# Mutating a nanobody against a phage terminase small subunit

The target was a P27 family phage terminase small subunit from Prevotella.

Target sequence: MNDLNNKVKKKCKALIKLLQSQNKYTPDLSIQIGILAQLWVKTDSLGQEILSDEHQSVIAEVSREGNPRYGINPLDSLYLMYIDKLQTAIRASGMNTDSKSTIATEDQLNAFMNAIKDD

Starting nanobody, numbered sequentially along the chain: QVQLVESGGGLVQAGGSLRLSCAASGFTINNYVTAWYRQAPGKEREWVAAITPVLGTTRYADSVKGRFTISRDNAKNTVYLQMNSLKPEDTAVYYCNVRLLLRGGPALDYWGQGTQVTVSA

A model of the two together, with the target as the first chain:
């Protein structure tokens, strides 16, 4: 628990530092920065789990009728969902662009995410 | 055409360094889990390192932790394995593998042909 909280604090500091270096930081962003940092840290934690040796992306199940079937591992689905939520949060915050809402592109999103990864 | 090409292998003295490259064509490597495996003669292929799509979370086998670094350059569509402090035990053919996180159905795996790394004492 303490390790996770420390990772969130570190990510918040990295976000603030990046935004300050780009003249984009304002105190109004504090809640959004916190949410983004928490999403980032949780997504990274899920990434660690899906890379583990015991992880299986496809799980064998038995239907109500007793027939075998296969489904996606819930952790894989959760990782993909958190990636979507993280990207949506970045776009909604406007942190990945200084421009109007019609300009945010896939390249701008990727550049922002890459800048934070190197903290 | 989907293709993975490994390069950067060779002969190096113990304590030396090499950087392996895995260049992808026909698909965007950032959409896949990319992993490095290695196989020494007479041994089973073993996992070395992996990196997740998008966020780039990394994980390493205990035997290489602290010495090897996996990374991705999206502009070059390439994944790297920086190998430092090499030991004779690291001698193997190194393979690049990509797999898709699937919504359902069978997993899709692609493997490169491998690159030989030889570490002399």
């Amino acid at each position: 628990m303490n390790d996770l909280n420390n990772k969130v604090k570190k990510k918040c500091k990295a976000l603030i530092k990046l935004l300050q270096s780009q003249n984009k930081y304002t105190p109004d962003l504090s809640i959004q920065i916190g949410i983004l940092a928490q999403l980032w840290v949780k997504t990274d934690s899920l990434g660690q789990e899906i890379l583990s040796d015991e992880h299986q992306s496809v799980i064998a199940e038995v239907s109500r009728e007793g027939n075998p079937r296969y489904g996606i591992n819930p952790l894989d689905s959760l990782y993909l969902m958190y990636i979507d939520k993280l990207q949506t949060a970045i776009r909604a915050s406007g942190m990945n662009t200084d421009s109007k809402s019609t300009i945010a592109t896939e390249d701008q999103l990727n550049a922002f995410m890459n800048a934070i990864k190197d903290d | 055409q989907v293709q993975l090409v490994e390069s950067g292998g060779g002969l190096v003295q113990a304590g030396g360094s090499l950087r392996l490259s895995c260049a992808a064509s026909g698909f965007t490597i950032n959409n896949y889990v990319t992993a490095w495996y290695r196989q020494a003669p007479g041994k089973e292929r073993e996992w070395v390192a992996a990196i997740t799509p998008v966020l780039g979370t990394t994980r390493y086998a205990d035997s290489v932790k602290g010495r090897f670094t996996i990374s991705r350059d999206n502009a070059k569509n390439t994944v790297y394995l920086q190998m430092n402090s090499l030991k004779p035990e690291d001698t193997a053919v190194y393979y690049c593998n990509v797999r898709l996180l699937l919504r359902g159905g069978p997993a899709l795996d692609y493997w490169g042909q491998g690159t030989q790394v030889t570490v002399s004492a």

The structures and effects on binding described here were all computational predictions rather than measurements.

## 1. L55->D + T58->L

The predicted effect of L55->D + T58->L on binding was strongly detrimental. In the parent, the best design so far, CDR2 residue L55 lay against target W40, T43 and D44, while the backbone of binder T58 hydrogen-bonded to target Q48. The mutant could not be placed reliably. Aspartate would remove hydrophobic surface and bring a negative charge near target D44, a plausible but unisolated cause.

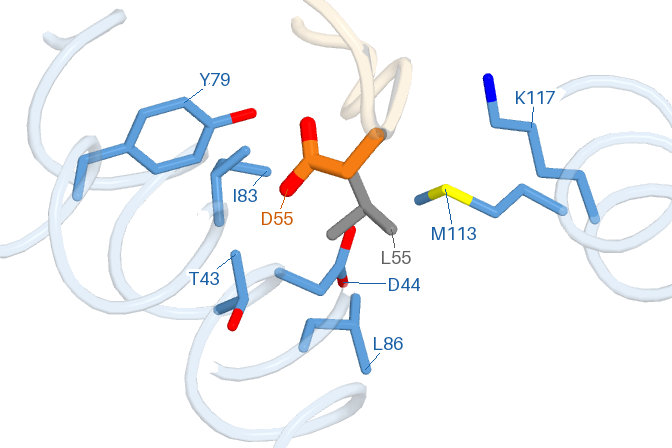
L55->D laid onto the parent's pose near target T43, D44 and I83, with the old side chain gray, the new one orange and target residues blue. Dashes in these pictures mark polar contacts in a single prediction; the text counts only contacts that most of the models share.

## 2. G56->S + R59->E

With G56->S + R59->E, the nanobody was predicted to bind much more loosely. In CDR2, G56 had only grazed target K117, whereas R59 rested on target L51 and S52. No dependable pose emerged. Glutamate shortens the side chain and reverses its charge, and serine restricts the backbone more than glycine does, so either could have mattered.

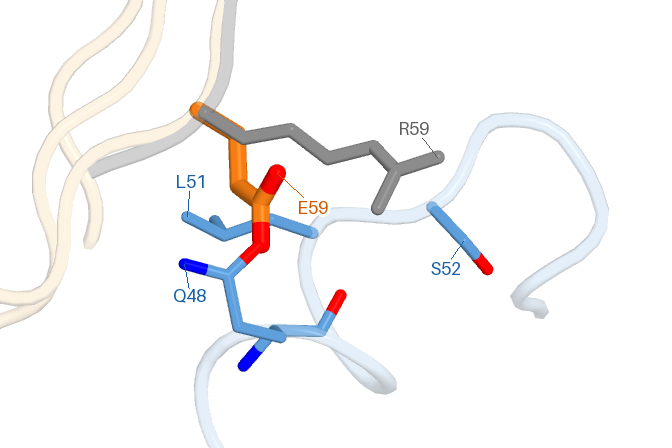
R59->E laid onto the parent's pose beside target Q48, L51 and S52.

## 3. V33->A + L102->F

The binder was altered by V33->A + L102->F, and its predicted grip loosened. V33 in CDR1 had brushed target L51, and L102 in CDR3 had brushed target I72. One side chain shrank and the other grew, and the mutant's placement became uncertain. Such faint original contacts did not explain the loss.

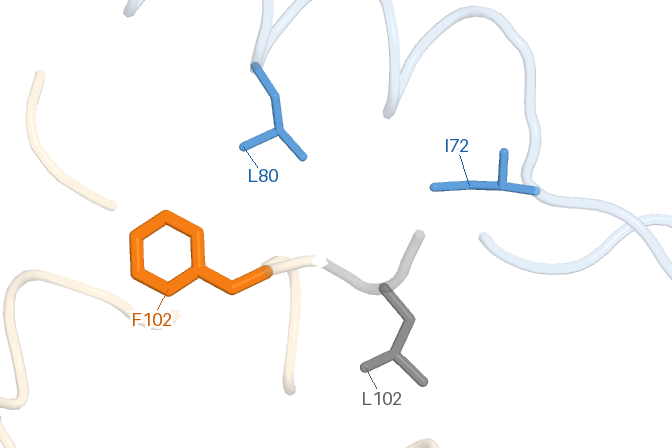
L102->F laid onto the parent's pose near target I72 and L80.

## 4. R59->S + R103->L

R59->S + R103->L was flagged as probably far looser than the parent. Serine is too short to reproduce the way binder R59 covered target L51 and S52, while R103 in CDR3 had made only glancing contact with target I72. Again there was no trustworthy pose. Both mutants lacking R59 had now fared badly, which suggested a role for it, although each carried a second mutation.

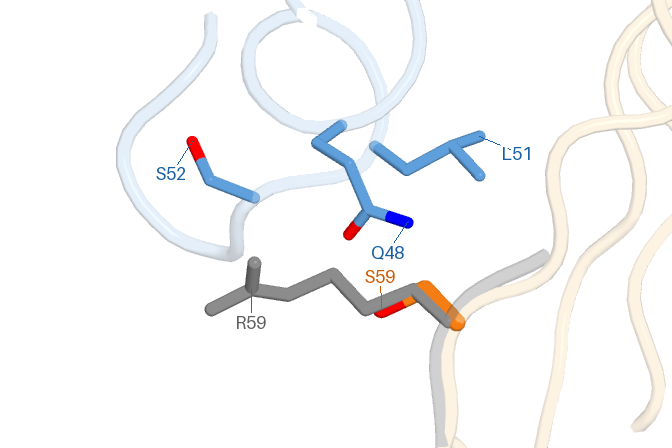
R59->S laid onto the parent's pose beside target Q48, L51 and S52.

## 5. V33->P + P53->S

When V33->P + P53->S was introduced into the parent, predicted binding was greatly weakened. Binder V33 had lightly touched target L51. P53 in CDR2 had leaned on target Y79 and hydrogen-bonded to it through the backbone. Adding a proline to one loop and removing one from another could have reshaped both, but the mutant gave no reliable structure in which to check.

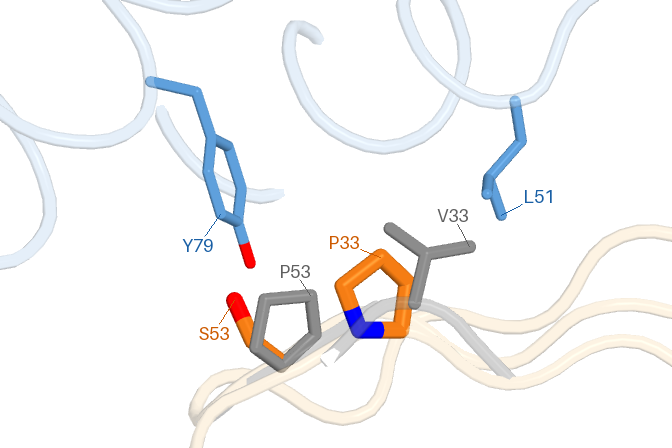
V33->P + P53->S laid onto the parent's pose near target L51 and Y79.

## 6. L55->Y + G56->K

Next to the parent, the L55->Y + G56->K mutant was predicted to bind far worse. Its position on the target was unresolved. Tyrosine may have been too bulky for the space that binder L55 filled against target W40, T43 and D44. Lysine also added positive charge where binder G56 had skimmed target K117, so repulsion was another possibility.

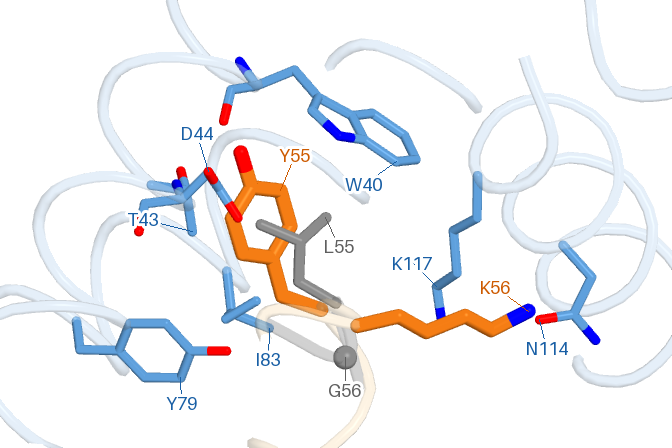
L55->Y + G56->K laid onto the parent's pose near target W40, T43, D44 and K117.

## 7. V54->F + T58->Y

The computed effect of V54->F + T58->Y was roughly neutral. In CDR2, V54 had contacted target I83 and M113, with a backbone hydrogen bond to target K117. Phenylalanine kept only the I83 contact, while framework W47 gained one with target D53.

Binder Y58 preserved the backbone hydrogen bond to target Q48, illustrating how a main-chain interaction can survive a very different side chain. That tolerance pointed toward L55->D as the likelier problem in mutant 1. The parent was retained.

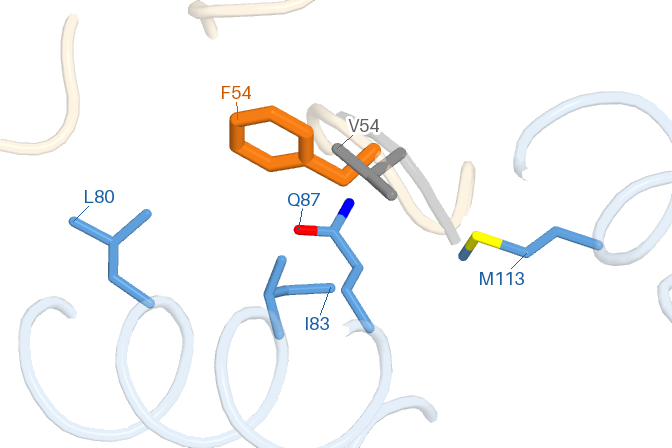
V54->F near target L80, I83, Q87 and M113.

## 8. L55->I + G104->Y

With L55->I + G104->Y, the nanobody was predicted to bind more tightly. Binder I55 kept leucine's contacts with target W40, T43 and D44 and also reached I83, although the backbone hydrogen bond to target K117 disappeared. In CDR3, G104 had made no consistent contact, and tyrosine merely grazed target I72.

Isoleucine is as hydrophobic as leucine but branches closer to the backbone, which may have suited this patch. Neither mutation was tested alone, and both were carried forward in the new parent.

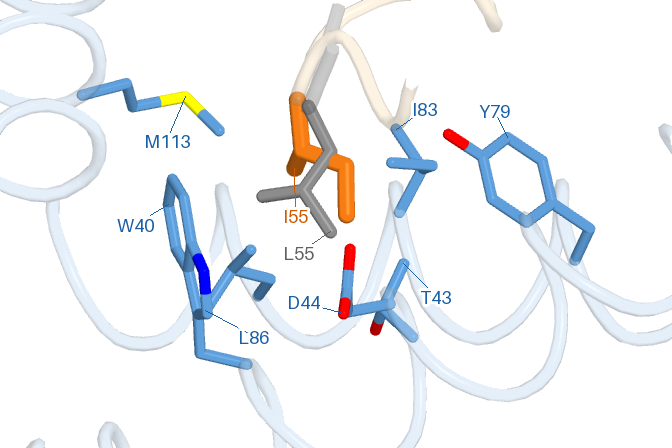
L55->I among target W40, T43, D44 and I83.

## 9. V33->M + R99->K

V33->M + R99->K greatly loosened the binder's predicted grip. In the parent, V33 sat at the edge of target I50 and L51, and CDR3 residue R99 hydrogen-bonded to target S57. The mutant had no convincing pose. Lysine keeps arginine's charge but lacks its reach and its flat, branched hydrogen-bonding group. That might have mattered, though the methionine could not be excluded.

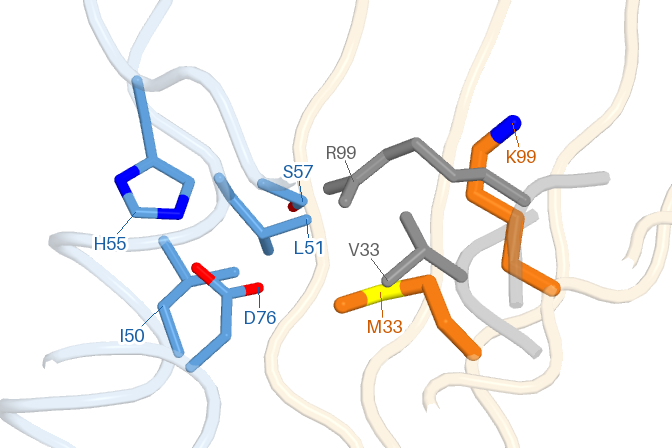
V33->M + R99->K near target I50, L51 and S57.

## 10. V33->P + L100->V

V33->P + L100->V came out as probably looser than the parent. Binder P33 touched target I50 and L51 as lightly as valine had, and also brushed Y79. Position 100 in CDR3 made no lasting contact with either side chain.

The larger changes were in CDR2. Binder T52 lost its packing and hydrogen bond with target Y79, and binder P53 lost its backbone bond to the same tyrosine. Binder P53, V54 and I55 gained contacts with target I83, Q87 and L86, respectively. The loop appeared to have shifted along the helix, with the new contacts failing to compensate.

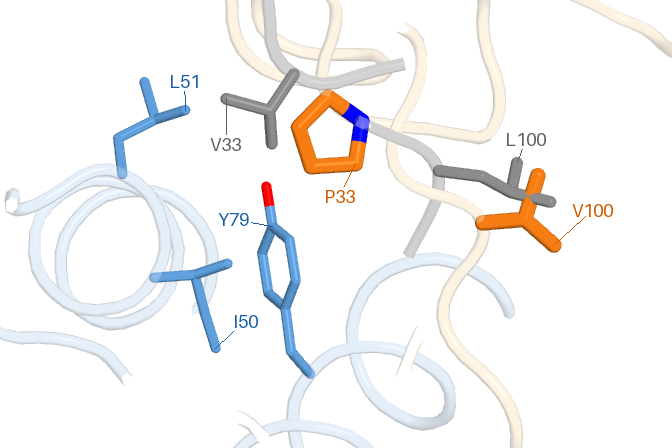
V33->P + L100->V near target I50, L51 and Y79.

## 11. P53->Y + R103->H

When P53->Y + R103->H was introduced, modelled binding was severely weakened. The nanobody adopted a different pose in which neither new residue consistently met the target. Binder P53 had engaged target Y79, and binder R103 had skimmed target I72, S77 and L80. A bulky ring at 53 or a shorter, mostly uncharged side chain at 103 could have disfavored the original arrangement.

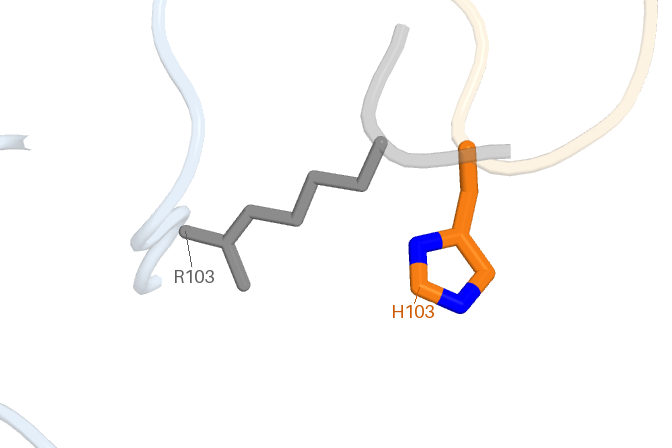
R103->H with the parent laid onto the mutant's pose, where no target residue is near enough to be drawn.

## 12. V33->M + P53->M

Compared with the parent, the V33->M + P53->M mutant was predicted to bind better. Binder M33 settled against target I50 and L51, which valine had scarcely reached, plausibly because methionine is longer and flexible. Binder M53 gave up proline's interactions with target Y79 and made no stable replacement.

Elsewhere, binder W47 gained contact with target D53, and binder T57 with target L51. Binder T52 lost target G47, L101 lost target I50, and R99 lost its hydrogen bond to target S57.

Thus neither P53 nor the R99 bond was indispensable here. V33->M had also appeared in mutant 9, so its partner evidently mattered. Both methionines were carried forward in the new parent.

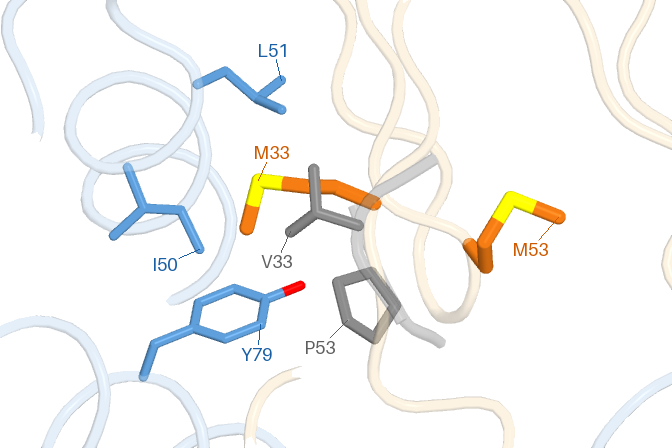
V33->M + P53->M near target I50, L51 and Y79.

## 13. L102->R + R103->K

The predicted effect of L102->R + R103->K was highly unfavorable. In this parent, R103 lay against target L80 and formed a salt bridge with target D84, while binder L102 lightly touched target I72 and L80. The mutant bound in another pose, with neither position steadily engaged. Retaining a positive charge at 103 was not enough in this pair. Arginine's geometry may have been needed there, or the new charge at 102 may have suited its greasy neighbors poorly.

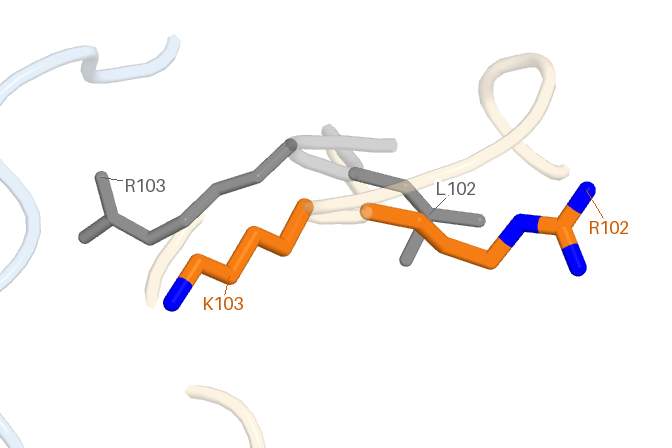
L102->R + R103->K with the parent laid onto the mutant's pose, where no target residue is near enough to be drawn.

## 14. L102->I + G105->L

With L102->I + G105->L, the nanobody was expected to bind far more loosely. Both CDR3 residues had only skirted target I72, with L102 also near target L80. The mutant could not be positioned with confidence, and those slight contacts offered little explanation. Branching at 102 or bulk at 105 might have disturbed the loop's shape.

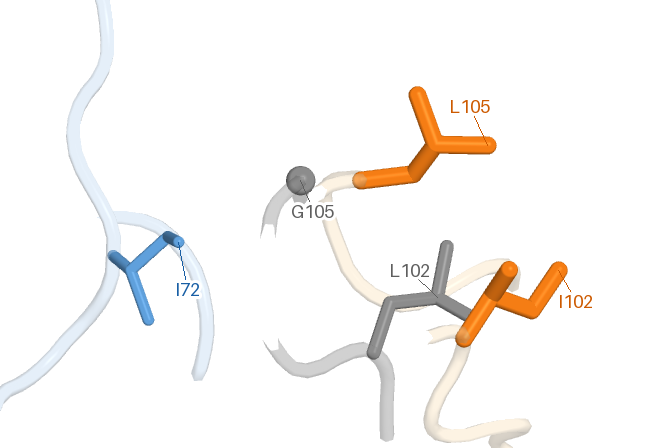
L102->I + G105->L laid onto the parent's pose near target I72.

## 15. I55->L + G56->D

The binder was altered by I55->L + G56->D, and its modelled grip slackened sharply. Binder I55 had nestled against target W40, T43 and D44, while G56 had no regular contact. No reliable pose remained. Because leucine had occupied this patch in the starting design, suspicion fell mainly on G56->D. Serine, lysine and aspartate at 56 had all accompanied large losses, consistent with the loop needing glycine's backbone freedom.

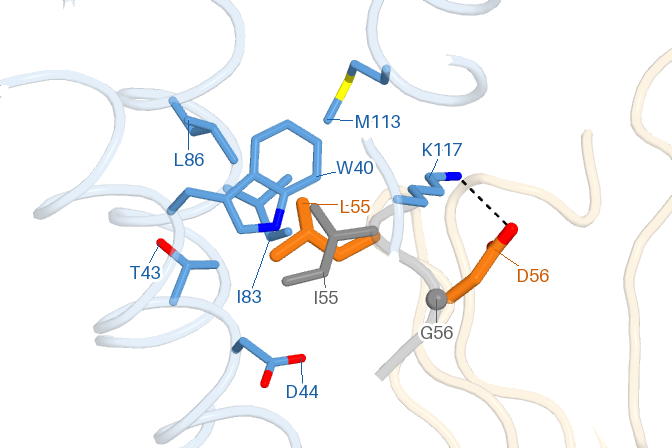
I55->L + G56->D near target W40, T43, D44 and K117.

## 16. A50->L + I55->K

A50->L + I55->K was flagged as probably much looser than the parent, and it yielded no credible pose. A50 in CDR2 had sat directly against target L51, where leucine may have lacked room. Lysine at 55 might have been expected to pair with target D44, but it also put a charge into the patch beside target W40 and T43. Either change could have been responsible.

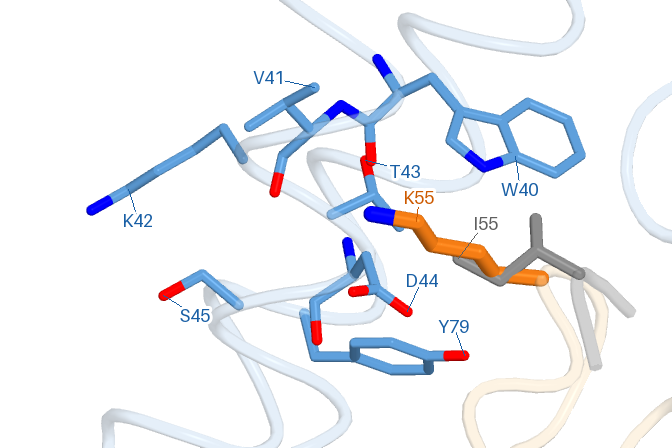
I55->K laid onto the parent's pose near target W40, T43 and D44.

## 17. I29->D + G105->S

When I29->D + G105->S was introduced into the parent, predicted binding improved. Position 29 in CDR1 made no persistent contact before or after, and binder S105 grazed target I72 much as glycine had. The gains lay elsewhere: binder P106 came to rest on target Y70 and G71, and binder R59 hydrogen-bonded to the backbone of target Q48.

An indirect adjustment of the loops was plausible, but the contacts did not show which mutation caused it. Both were kept.

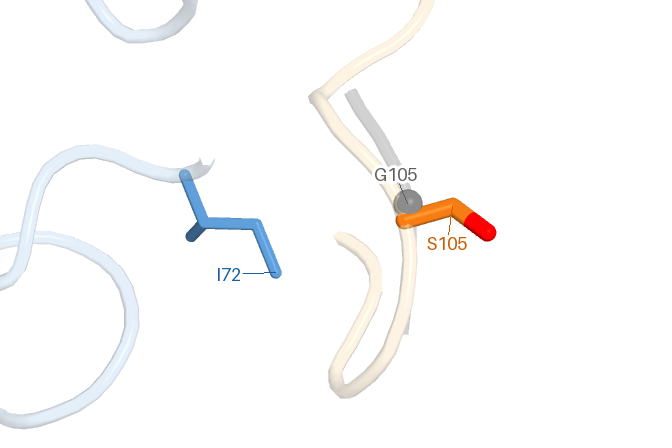
G105->S beside target I72.

## The best design and what the target wants

Mutant 17 was the best overall, carrying I29->D + V33->M + P53->M + L55->I + G104->Y + G105->S. It was predicted to bind far better than the starting nanobody, although confidence in its interface was only moderate.

Final sequence: QVQLVESGGGLVQAGGSLRLSCAASGFTDNNYMTAWYRQAPGKEREWVAAITMVIGTTRYADSVKGRFTISRDNAKNTVYLQMNSLKPEDTAVYYCNVRLLLRYSPALDYWGQGTQVTVSA

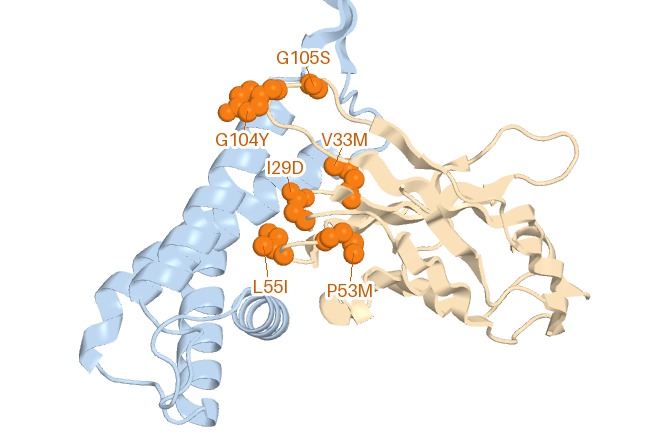
The final complex, with the target pale blue, the binder pale orange and side chains differing from the start as orange spheres.

The predictions favored nonpolar coverage of the target's helices. Binder I55 met target W40, T43 and D44, and binder V54 met target I83 and M113. Target L51 was surrounded by binder M33, A50, T52, T57 and R59, while binder L101 lay against target D76, Y79 and L80. At the edges, binder P106 covered target V58, Y70 and G71, and framework W47 met target D53.

Polar interactions completed the modelled interface. Binder T57 hydrogen-bonded to target D44, binder T58 and R59 to target Q48, and framework R72 and N74 to target N114. Binder R103 formed a salt bridge with target D84.

Since every mutant changed two positions, the preferences remained inferences. The predictions favored a medium-sized aliphatic residue at binder position 55, methionine at 33 when paired with methionine at 53, and small residues at 50 and 105. They also favored keeping G56, L102 and the arginines at 59, 99 and 103. They argued against charge or an aromatic ring at 55, proline at 33, and treating lysine as interchangeable with arginine.